# Side-chain replacements in a nanobody against a HEPN domain protein

The target is the pEK499-p136 HEPN domain-containing protein from Betaproteobacteria.

Target sequence: MKRPAQRGLPDQPGAFARQFVLDRLAGFEKDMGICLTPAPSKTRAGPTHAYFPALAACCGTLEYLSALYRGRINGVGWPDVARWAVRYLPQPDYGEDAVRVLVDAFRNAVAHRGIATGVWVDRNPGPDHGRRLTWKVLADSRRPSVRIVSEEGKLQSDPPWPCAYTHRVHIHLKSMSVDIREGAVQYAEDLLRETQLSDRFYGCMRQLYPQ

Starting nanobody, numbered sequentially along the chain: QVQLVESGGGPVEAGGSLRLSCAASGRTSSITAMAWFRQAPGKEREFLSVLYDFIDFISIADSVKGRFTMSRDPAKITVYLQMNGLKPEDTAVYYCAARSLDRPLRPGNPDSYDDWGQGTQVTVSS

Co-folded model of the target and the binder:
Amino acid sequence: MKRPAQRGLPDQPGAFARQFVLDRLAGFEKDMGICLTPAPSKTRAGPTHAYFPALAACCGTLEYLSALYRGRINGVGWPDVARWAVRYLPQPDYGEDAVRVLVDAFRNAVAHRGIATGVWVDRNPGPDHGRRLTWKVLADSRRPSVRIVSEEGKLQSDPPWPCAYTHRVHIHLKSMSVDIREGAVQYAEDLLRETQLSDRFYGCMRQLYPQ
Amino acid sequence: QVQLVESGGGPVEAGGSLRLSCAASGRTSSITAMAWFRQAPGKEREFLSVLYDFIDFISIADSVKGRFTMSRDPAKITVYLQMNGLKPEDTAVYYCAARSLDRPLRPGNPDSYDDWGQGTQVTVSS
Repeated sequence: MKRPAQRGLPDQPGAFARQFVLDRLAGFEKDMGICLTPAPSKTRAGPTHAYFPALAACCGTLEYLSALYRGRINGVGWPDVARWAVRYLPQPDYGEDAVRVLVDAFRNAVAHRGIATGVWVDRNPGPDHGRRLTWKVLADSRRPSVRIVSEEGKLQSDPPWPCAYTHRVHIHLKSMSVDIREGAVQYAEDLLRETQLSDRFYGCMRQLYPQ
Repeated sequence: QVQLVESGGGPVEAGGSLRLSCAASGRTSSITAMAWFRQAPGKEREFLSVLYDFIDFISIADSVKGRFTMSRDPAKITVYLQMNGLKPEDTAVYYCAARSLDRPLRPGNPDSYDDWGQGTQVTVSS
């Protein structure tokens, strides 16, 4: 069905929205390529990577895509990311628990220089309440890309006092970046075909580029 | 456009090994993924493996995992399929395929790929 022309839209709104997402995705791909290129380490036996910038790029891209998908830039929470993930990311790999931990724990560690060295206390009501999560971020292709593993221990050398944890969150950055890339490409294609998605996208465009 | 040329096929005895090559030319900077497929007589094209260009990520189909491996050269314009422990049921025409940025990738779906080679025959004798 042909959509009537509207003021304040480009001539082909779906095609513009699709290309806008693909252009942003090209930037994400470049950033991940740089972050995950091995670099020599003077203190390690093997190569090192920019793990935390890479994870930040992944999480930021997921939040941005979720904002576009819901039609509003501000106030993205883990349920918004979970709704995008149900449609565009492999399931059950990106189920509600994995998504909630990514969004809430990462955002709450905003000032932390390395997420893998901090401990996040889960305040979610229910059986997972009070679990203490630490991170293990890897530049590899293992699946599922996000794994929450029961593992009791203490962080000893980085914090000013021993810090207990009960779980470890494994992040596999290469597989996560492929998952995000392919989900975003599919979302871009859907913007071309689905007027409701395109309309929400332009809701965000009006917030980002006010007229 | 991208041109793809497969090589390295031929007859081989069961249990043997072959290494297939796919050389890309033309607008190779537009390639975002490269893949191997095969097609046995009377069957549909079967996905074997895919490599994503922006990172060193390779996925291999379960049916050949442990026997086949995919790799690329440092220049990123040639990909390889190393095939070990070959069986008569591996007899097929083997195809290289490439995808550009502007198409969704479903690795197992041939329609996801923009450019195809002409194929190279692998024949495994018992």

All structures and binding outcomes here are computed predictions, not measurements.

## L105->M

Binder L105, in CDR3, only grazes target E182. Replacing it with methionine is predicted to be damaging, so the starting design stays. The mutant cannot be placed reliably on the target, and such a marginal original contact does not explain the loss.

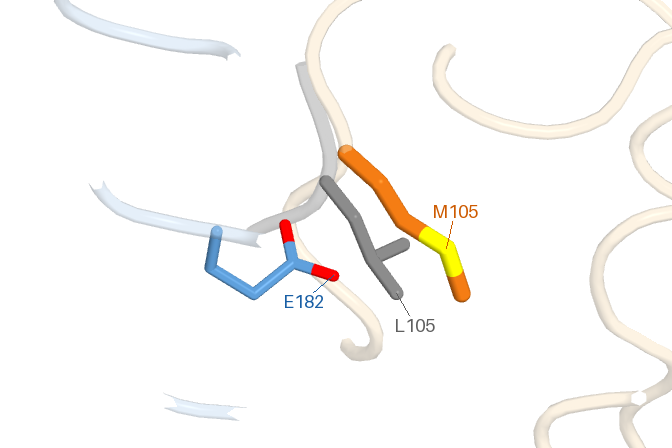
L105->M beside target E182, with the old side chain gray, the new one orange and the target blue. Dashes in these pictures mark polar contacts in a single prediction; some don't hold up in repeat predictions, and the text doesn't count them.

## Y52->I

In CDR2, binder Y52 rests against target V178 and E182. Predicted affinity falls with isoleucine, and tyrosine is retained. No dependable binding geometry emerges. A shorter, branched side chain probably cannot cover the surface that the aromatic ring reaches.

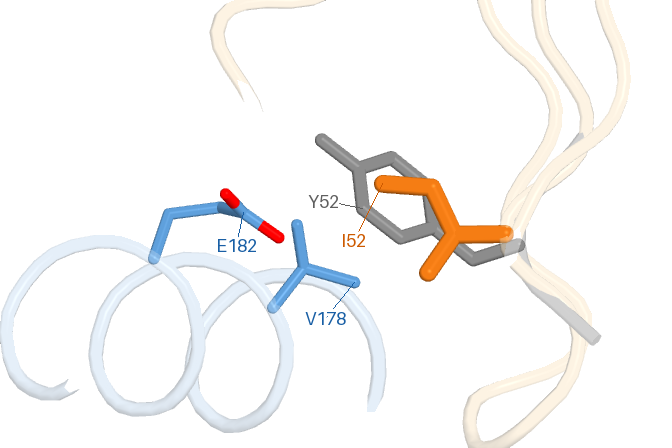
Y52->I overlaid on the earlier design's pose, with target V178 and E182.

## F54->K, L101->I and P104->I

Binder F54 lies against target E29, S177 and R181. In CDR3, L101 brushes target E29, and P104 sits on target V185 and E189. With lysine at 54 and isoleucine at the other two positions, predicted binding is greatly reduced, and the mutant is dropped.

Its placement is uncertain. Losing the aromatic ring or the proline's backbone restraint could each be costly, but their effects cannot be separated.

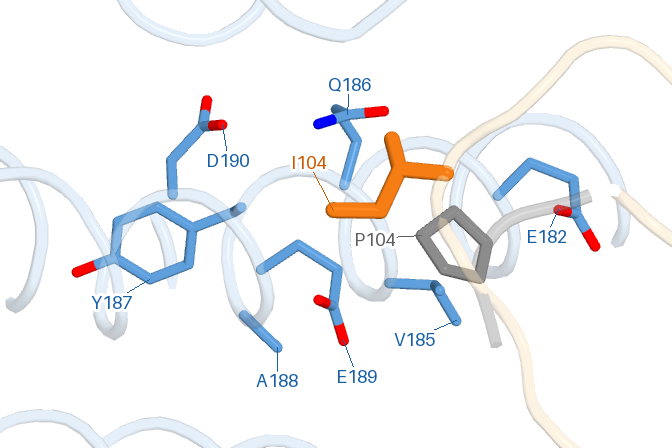
P104->I overlaid on the earlier design's pose, near target V185, Q186 and E189.

## F57->W, L105->N and R106->Y

Binder F57 contacts target S141, K174, S175 and V178. Binder L105 grazes target E182, while binder R106 hydrogen-bonds to target Q186. Together, the replacements are expected to hurt badly, and none is kept.

The model gives no trustworthy complex. Tryptophan may be too bulky for the site around position 57, although either CDR3 change could also be responsible.

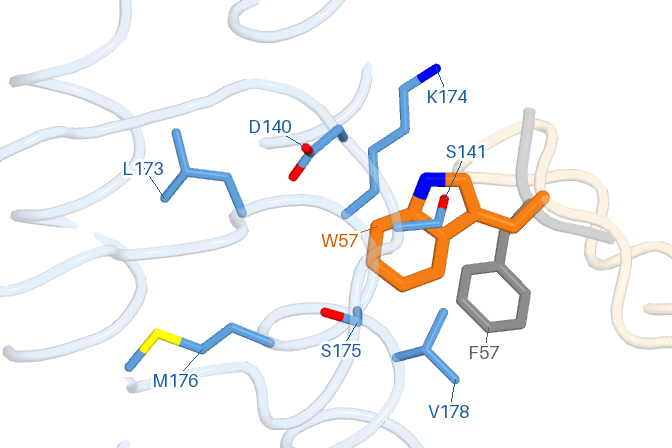
F57->W overlaid on the earlier design's pose, near target S141, K174, S175 and V178.

## I55->V, D56->S and R106->G

This mutant shortens three binder side chains: I55, which leans on target K174 and V178; D56, which just reaches K174; and R106, which hydrogen-bonds to target Q186. Predicted affinity falls, leaving the starting sequence as the best design so far. With simultaneous changes and no reliable pose, no single replacement can be blamed.

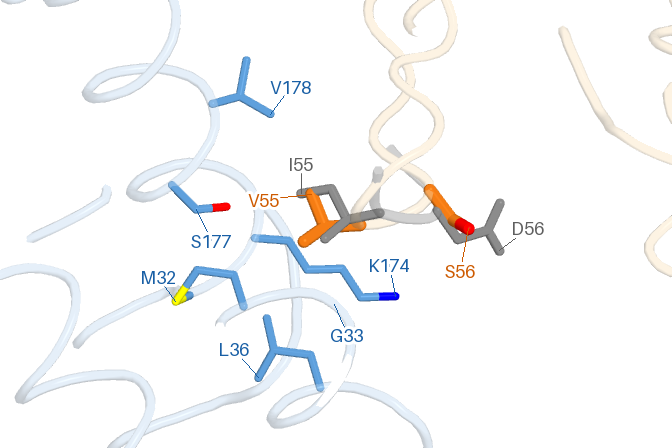
I55->V and D56->S, with target residues including M32, L36, K174 and V178.

## F57->Y

Tyrosine adds a hydroxyl to binder F57, whose ring lies against target S141, K174, S175 and V178. The replacement is predicted to be advantageous and is carried forward.

Y57 preserves those contacts and adds a hydrogen bond to target R143. The likely benefit is that the ring still fits while its hydroxyl reaches a polar partner. Elsewhere, binder D102 now meets target L22, and binder P104 meets target Q186, which loses its hydrogen bond to binder R106.

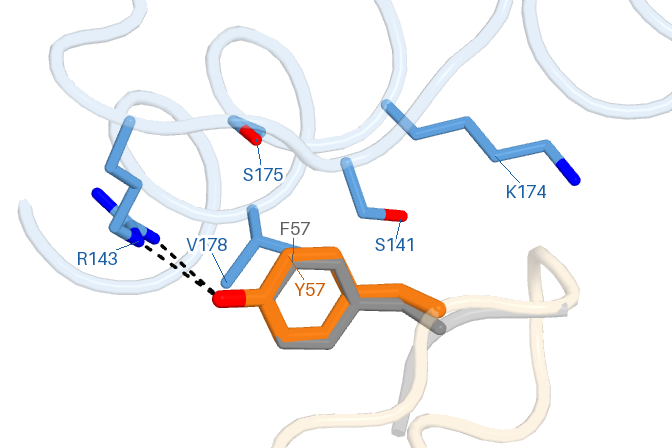
F57->Y among target S141, R143, K174, S175 and V178.

## D56->G

In the best design so far, binder D56 makes a backbone hydrogen bond with target K174. Predicted affinity falls sharply with glycine, so aspartate stays.

The mutant has no well-defined position on the target. Glycine can still form backbone hydrogen bonds, so the cost may come from a more flexible CDR2 that holds neighboring side chains less firmly.

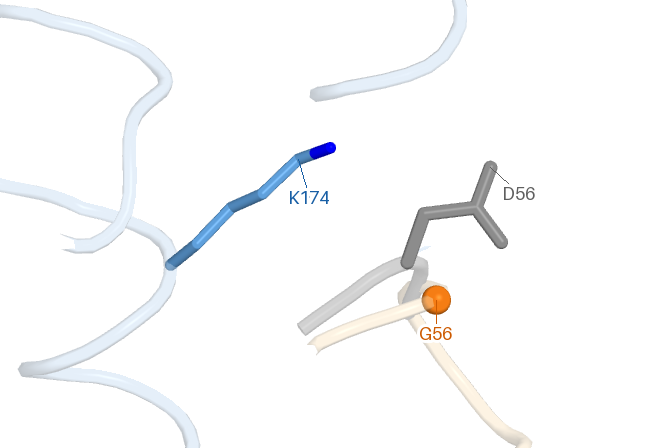
D56->G beside target K174.

## I55->V

Binder I55 now contacts target L36 and K174, and valine shortens it by one carbon. Predicted binding is improved, and V55 joins Y57 in the best design so far.

V55 nestles against target M32 and K174 and forms a backbone hydrogen bond with K174. Binder F54 also gains contact with M32. A smaller hydrophobic group may let the loop settle better against the target helices. This suggests that the earlier mutant containing V55 suffered from its other replacements, although it also lacked Y57.

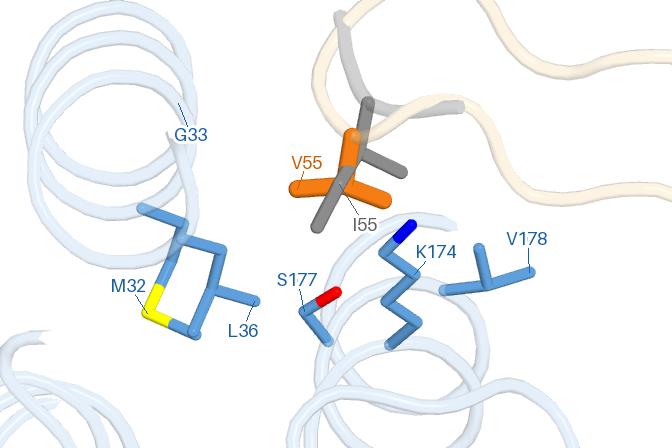
I55->V, with target residues including M32, L36 and K174.

## D102->N

Binder D102 forms a salt bridge with target R181, touches target L22 and makes a backbone hydrogen bond with target R18. Asparagine, similar in shape but uncharged, is predicted to be tolerated, with no clear gain, so D102 stays.

N102 still touches L22 and hydrogen-bonds to R181, while the R18 bond disappears. A neutral polar partner apparently serves R181 about as well as a charged one.

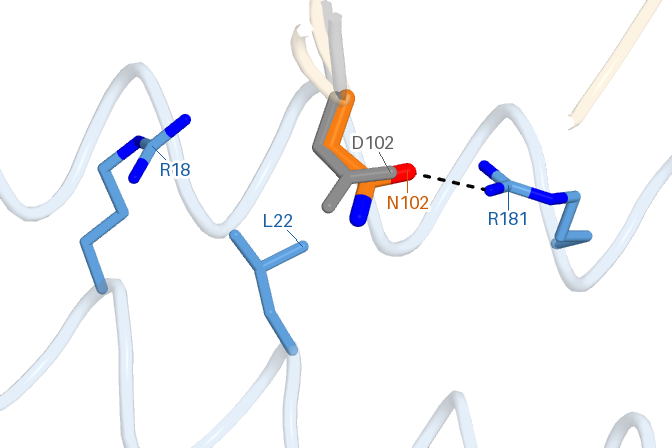
D102->N with target R18, L22 and R181.

## F54->W

Binder F54 sits among target E29, M32, S177, V178 and R181. Enlarging it to tryptophan is expected to hurt, and phenylalanine is kept.

W54 reaches target F28 but gives up M32. Binder V55 also loses its packing against target M32 and K174, and binder Y57 loses K174. The larger ring seems to gain its new contact by displacing the rest of CDR2.

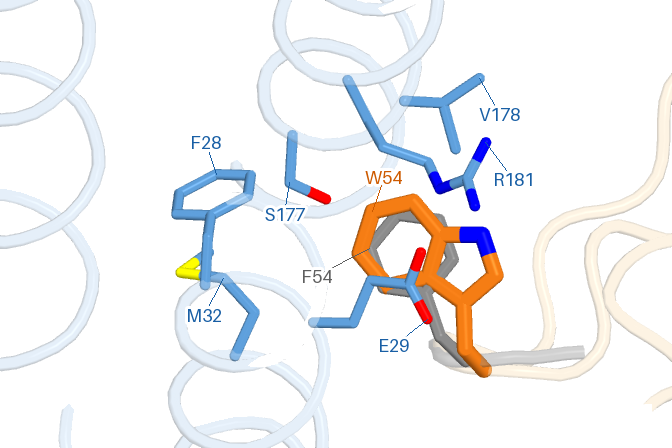
F54->W among target F28, E29, M32, S177, V178 and R181.

## Y57->H, I58->V and L105->M

Binder Y57 covers target S141, K174, S175 and V178 and hydrogen-bonds to R143. Binder I58 skims target S141, and binder L105 has a backbone hydrogen bond with target E182. The combination is predicted to be severely damaging and is set aside.

H57 hydrogen-bonds to S141 but loses R143 and K174. V58 has no persistent contact, and M105 only brushes target R181 and V185. Binder D102 also lets go of target R18 and L22, and binder P104 of V185. Weakening both loops plausibly explains the size of the drop, though each replacement's share is unknown.

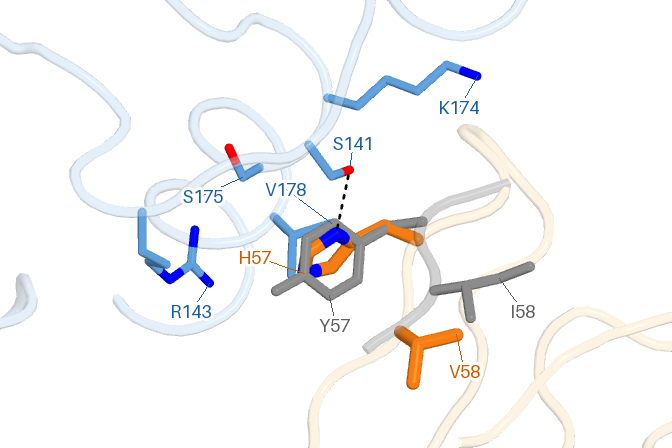
Y57->H and I58->V with target S141, R143, K174, S175 and V178.

## S100->T, D102->N and D111->G

Binder S100 and D111, both in CDR3, make no lasting contact with the target, whereas D102 engages target R18, L22 and R181. Predicted affinity rises with the three replacements, and all are carried forward.

T100 and G111 likewise lack stable target contacts. N102 keeps only a hydrogen bond to R181, and binder L105 loses its backbone bond with target E182. These contacts do not explain the gain. Since D102->N alone is about neutral, the other replacements may contribute, perhaps through loop shape.

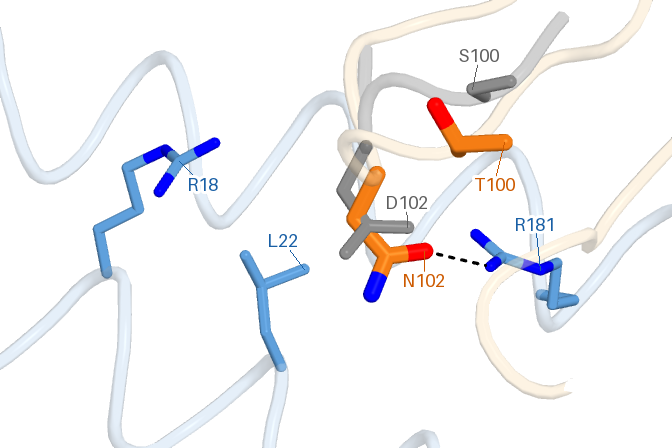
D102->N and S100->T with target R18, L22 and R181.

## D56->G in the new background

Binder D56 now makes only glancing contact with target K174. With glycine in its place, predicted binding is again greatly reduced, and D56 remains.

G56 has no consistent target contact, although binder L105 regains its backbone bond with target E182. A large loss in both backgrounds suggests that D56 supports the conformation of CDR2, however little it touches the target.

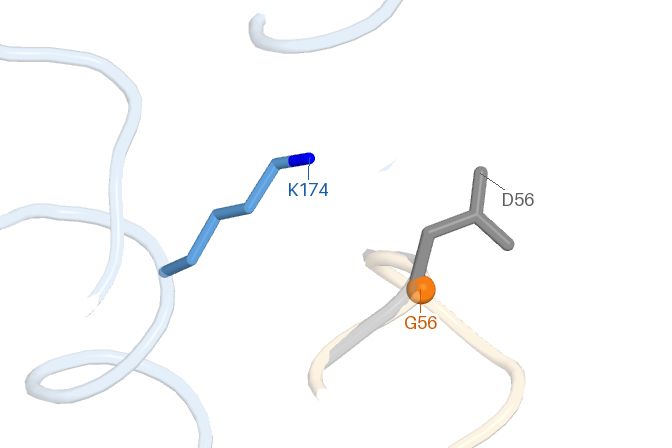
D56->G next to target K174.

## V55->S

Binder V55 lies against target M32 and K174. Serine, smaller and polar, is expected to hurt considerably, so valine is retained.

The mutant's binding mode is unresolved. Methionine and the hydrocarbon stem of lysine offer a greasy surface that a hydroxyl probably suits poorly. Trimming this position appears useful only while enough hydrophobic bulk remains.

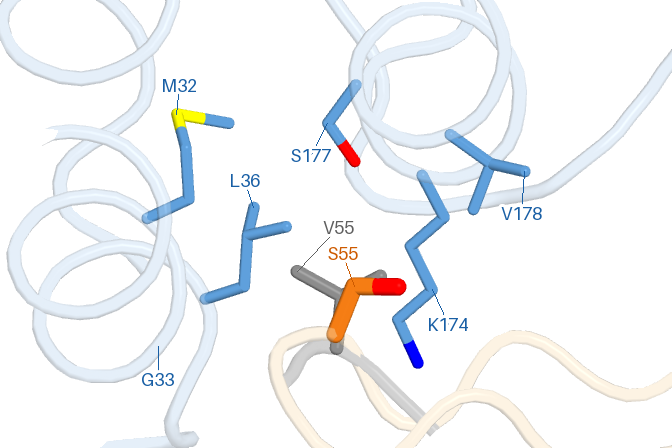
V55->S, with target residues including M32, L36 and K174.

## T32->I

In CDR1, binder T32 rests against target R181. Isoleucine is expected to help, and this mutant becomes the best design so far.

I32 itself hardly touches R181. However, binder Y52 gains contact with R181 and a hydrogen bond to target E182, and binder V55 reaches target L36. Binder R99 loses its salt bridge with E182 but also escapes the nearby positive charge of R181. The benefit therefore looks indirect, arising from better CDR2 contacts and possibly less repulsion.

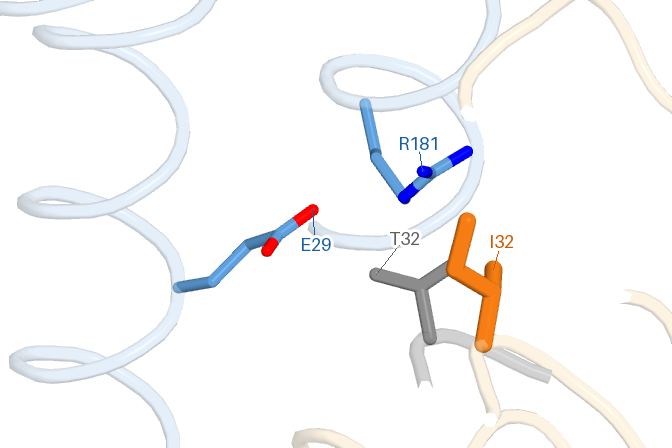
T32->I with target E29 and R181.

## V55->R, Y57->Q and L105->N

Binder V55 contacts target M32, L36 and K174, with a backbone bond to K174. Binder Y57 spans target S141, K174, S175, V178 and its hydrogen-bond partner R143. Binder L105 makes a backbone bond with target E182. Predicted affinity falls steeply with these replacements, and none is adopted.

No credible pose is found. A long, charged side chain on a hydrophobic patch and the loss of the ring at 57 are both plausible causes, and N105 may contribute.

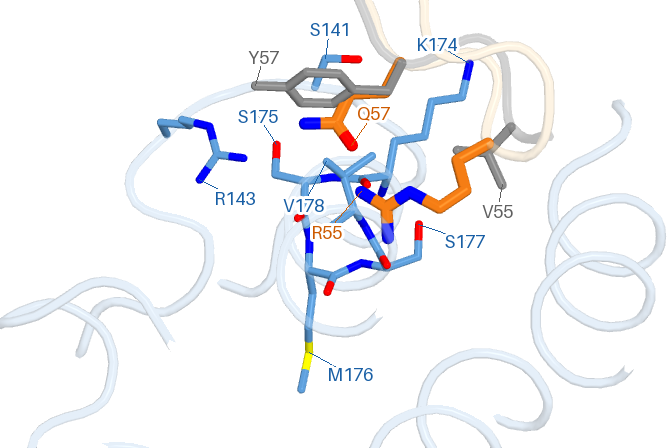
V55->R and Y57->Q overlaid on the earlier design's pose, near target S141, R143, K174 and V178.

## The resulting design

The overall best design carries T32->I, I55->V, F57->Y, S100->T, D102->N and D111->G. Its predicted binding is greatly improved over the start, and its interface is modelled with confidence.

Final sequence: QVQLVESGGGPVEAGGSLRLSCAASGRTSSIIAMAWFRQAPGKEREFLSVLYDFVDYISIADSVKGRFTMSRDPAKITVYLQMNGLKPEDTAVYYCAARTLNRPLRPGNPGSYDDWGQGTQVTVSS

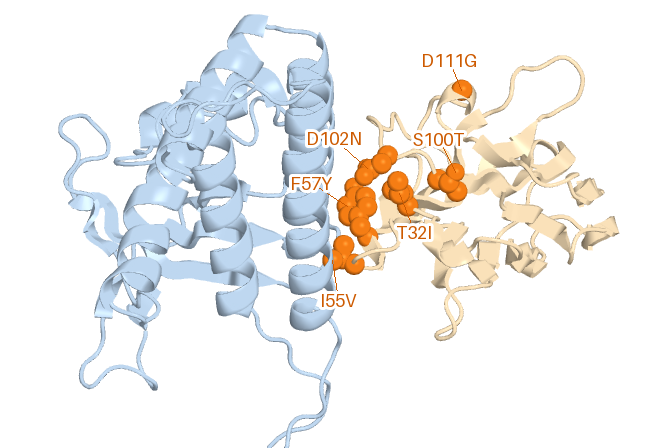
The final complex, with the target pale blue, the binder pale orange and side chains that differ from the start as orange spheres.

## What this target wants from a binder

The predictions favor a closely fitted aromatic and hydrophobic CDR2 against the helical target surface from K174 to E182. Binder position 52 suits tyrosine, which covers target V178 and R181 and hydrogen-bonds to E182. Phenylalanine suits binder position 54, and valine suits 55, beside target M32 and L36. At binder position 57, tyrosine combines ring packing with a hydrogen bond to target R143.

CDR3 extends the modelled interface. Binder position 102 accepts aspartate or asparagine as a partner for target R181, and binder P104 lies across target V185, Q186 and E189. Binder L105 and, in CDR2, I58 add backbone bonds with target E182 and S141, respectively. Isoleucine is favored at binder position 32, apparently for its effect on other contacts.

In the binder, the predictions disfavor isoleucine at 52, tryptophan at 54, serine at 55, glycine at 56 and methionine at 105. They favor keeping D56 even though it scarcely meets the target, so light contact alone does not make a residue safe to replace.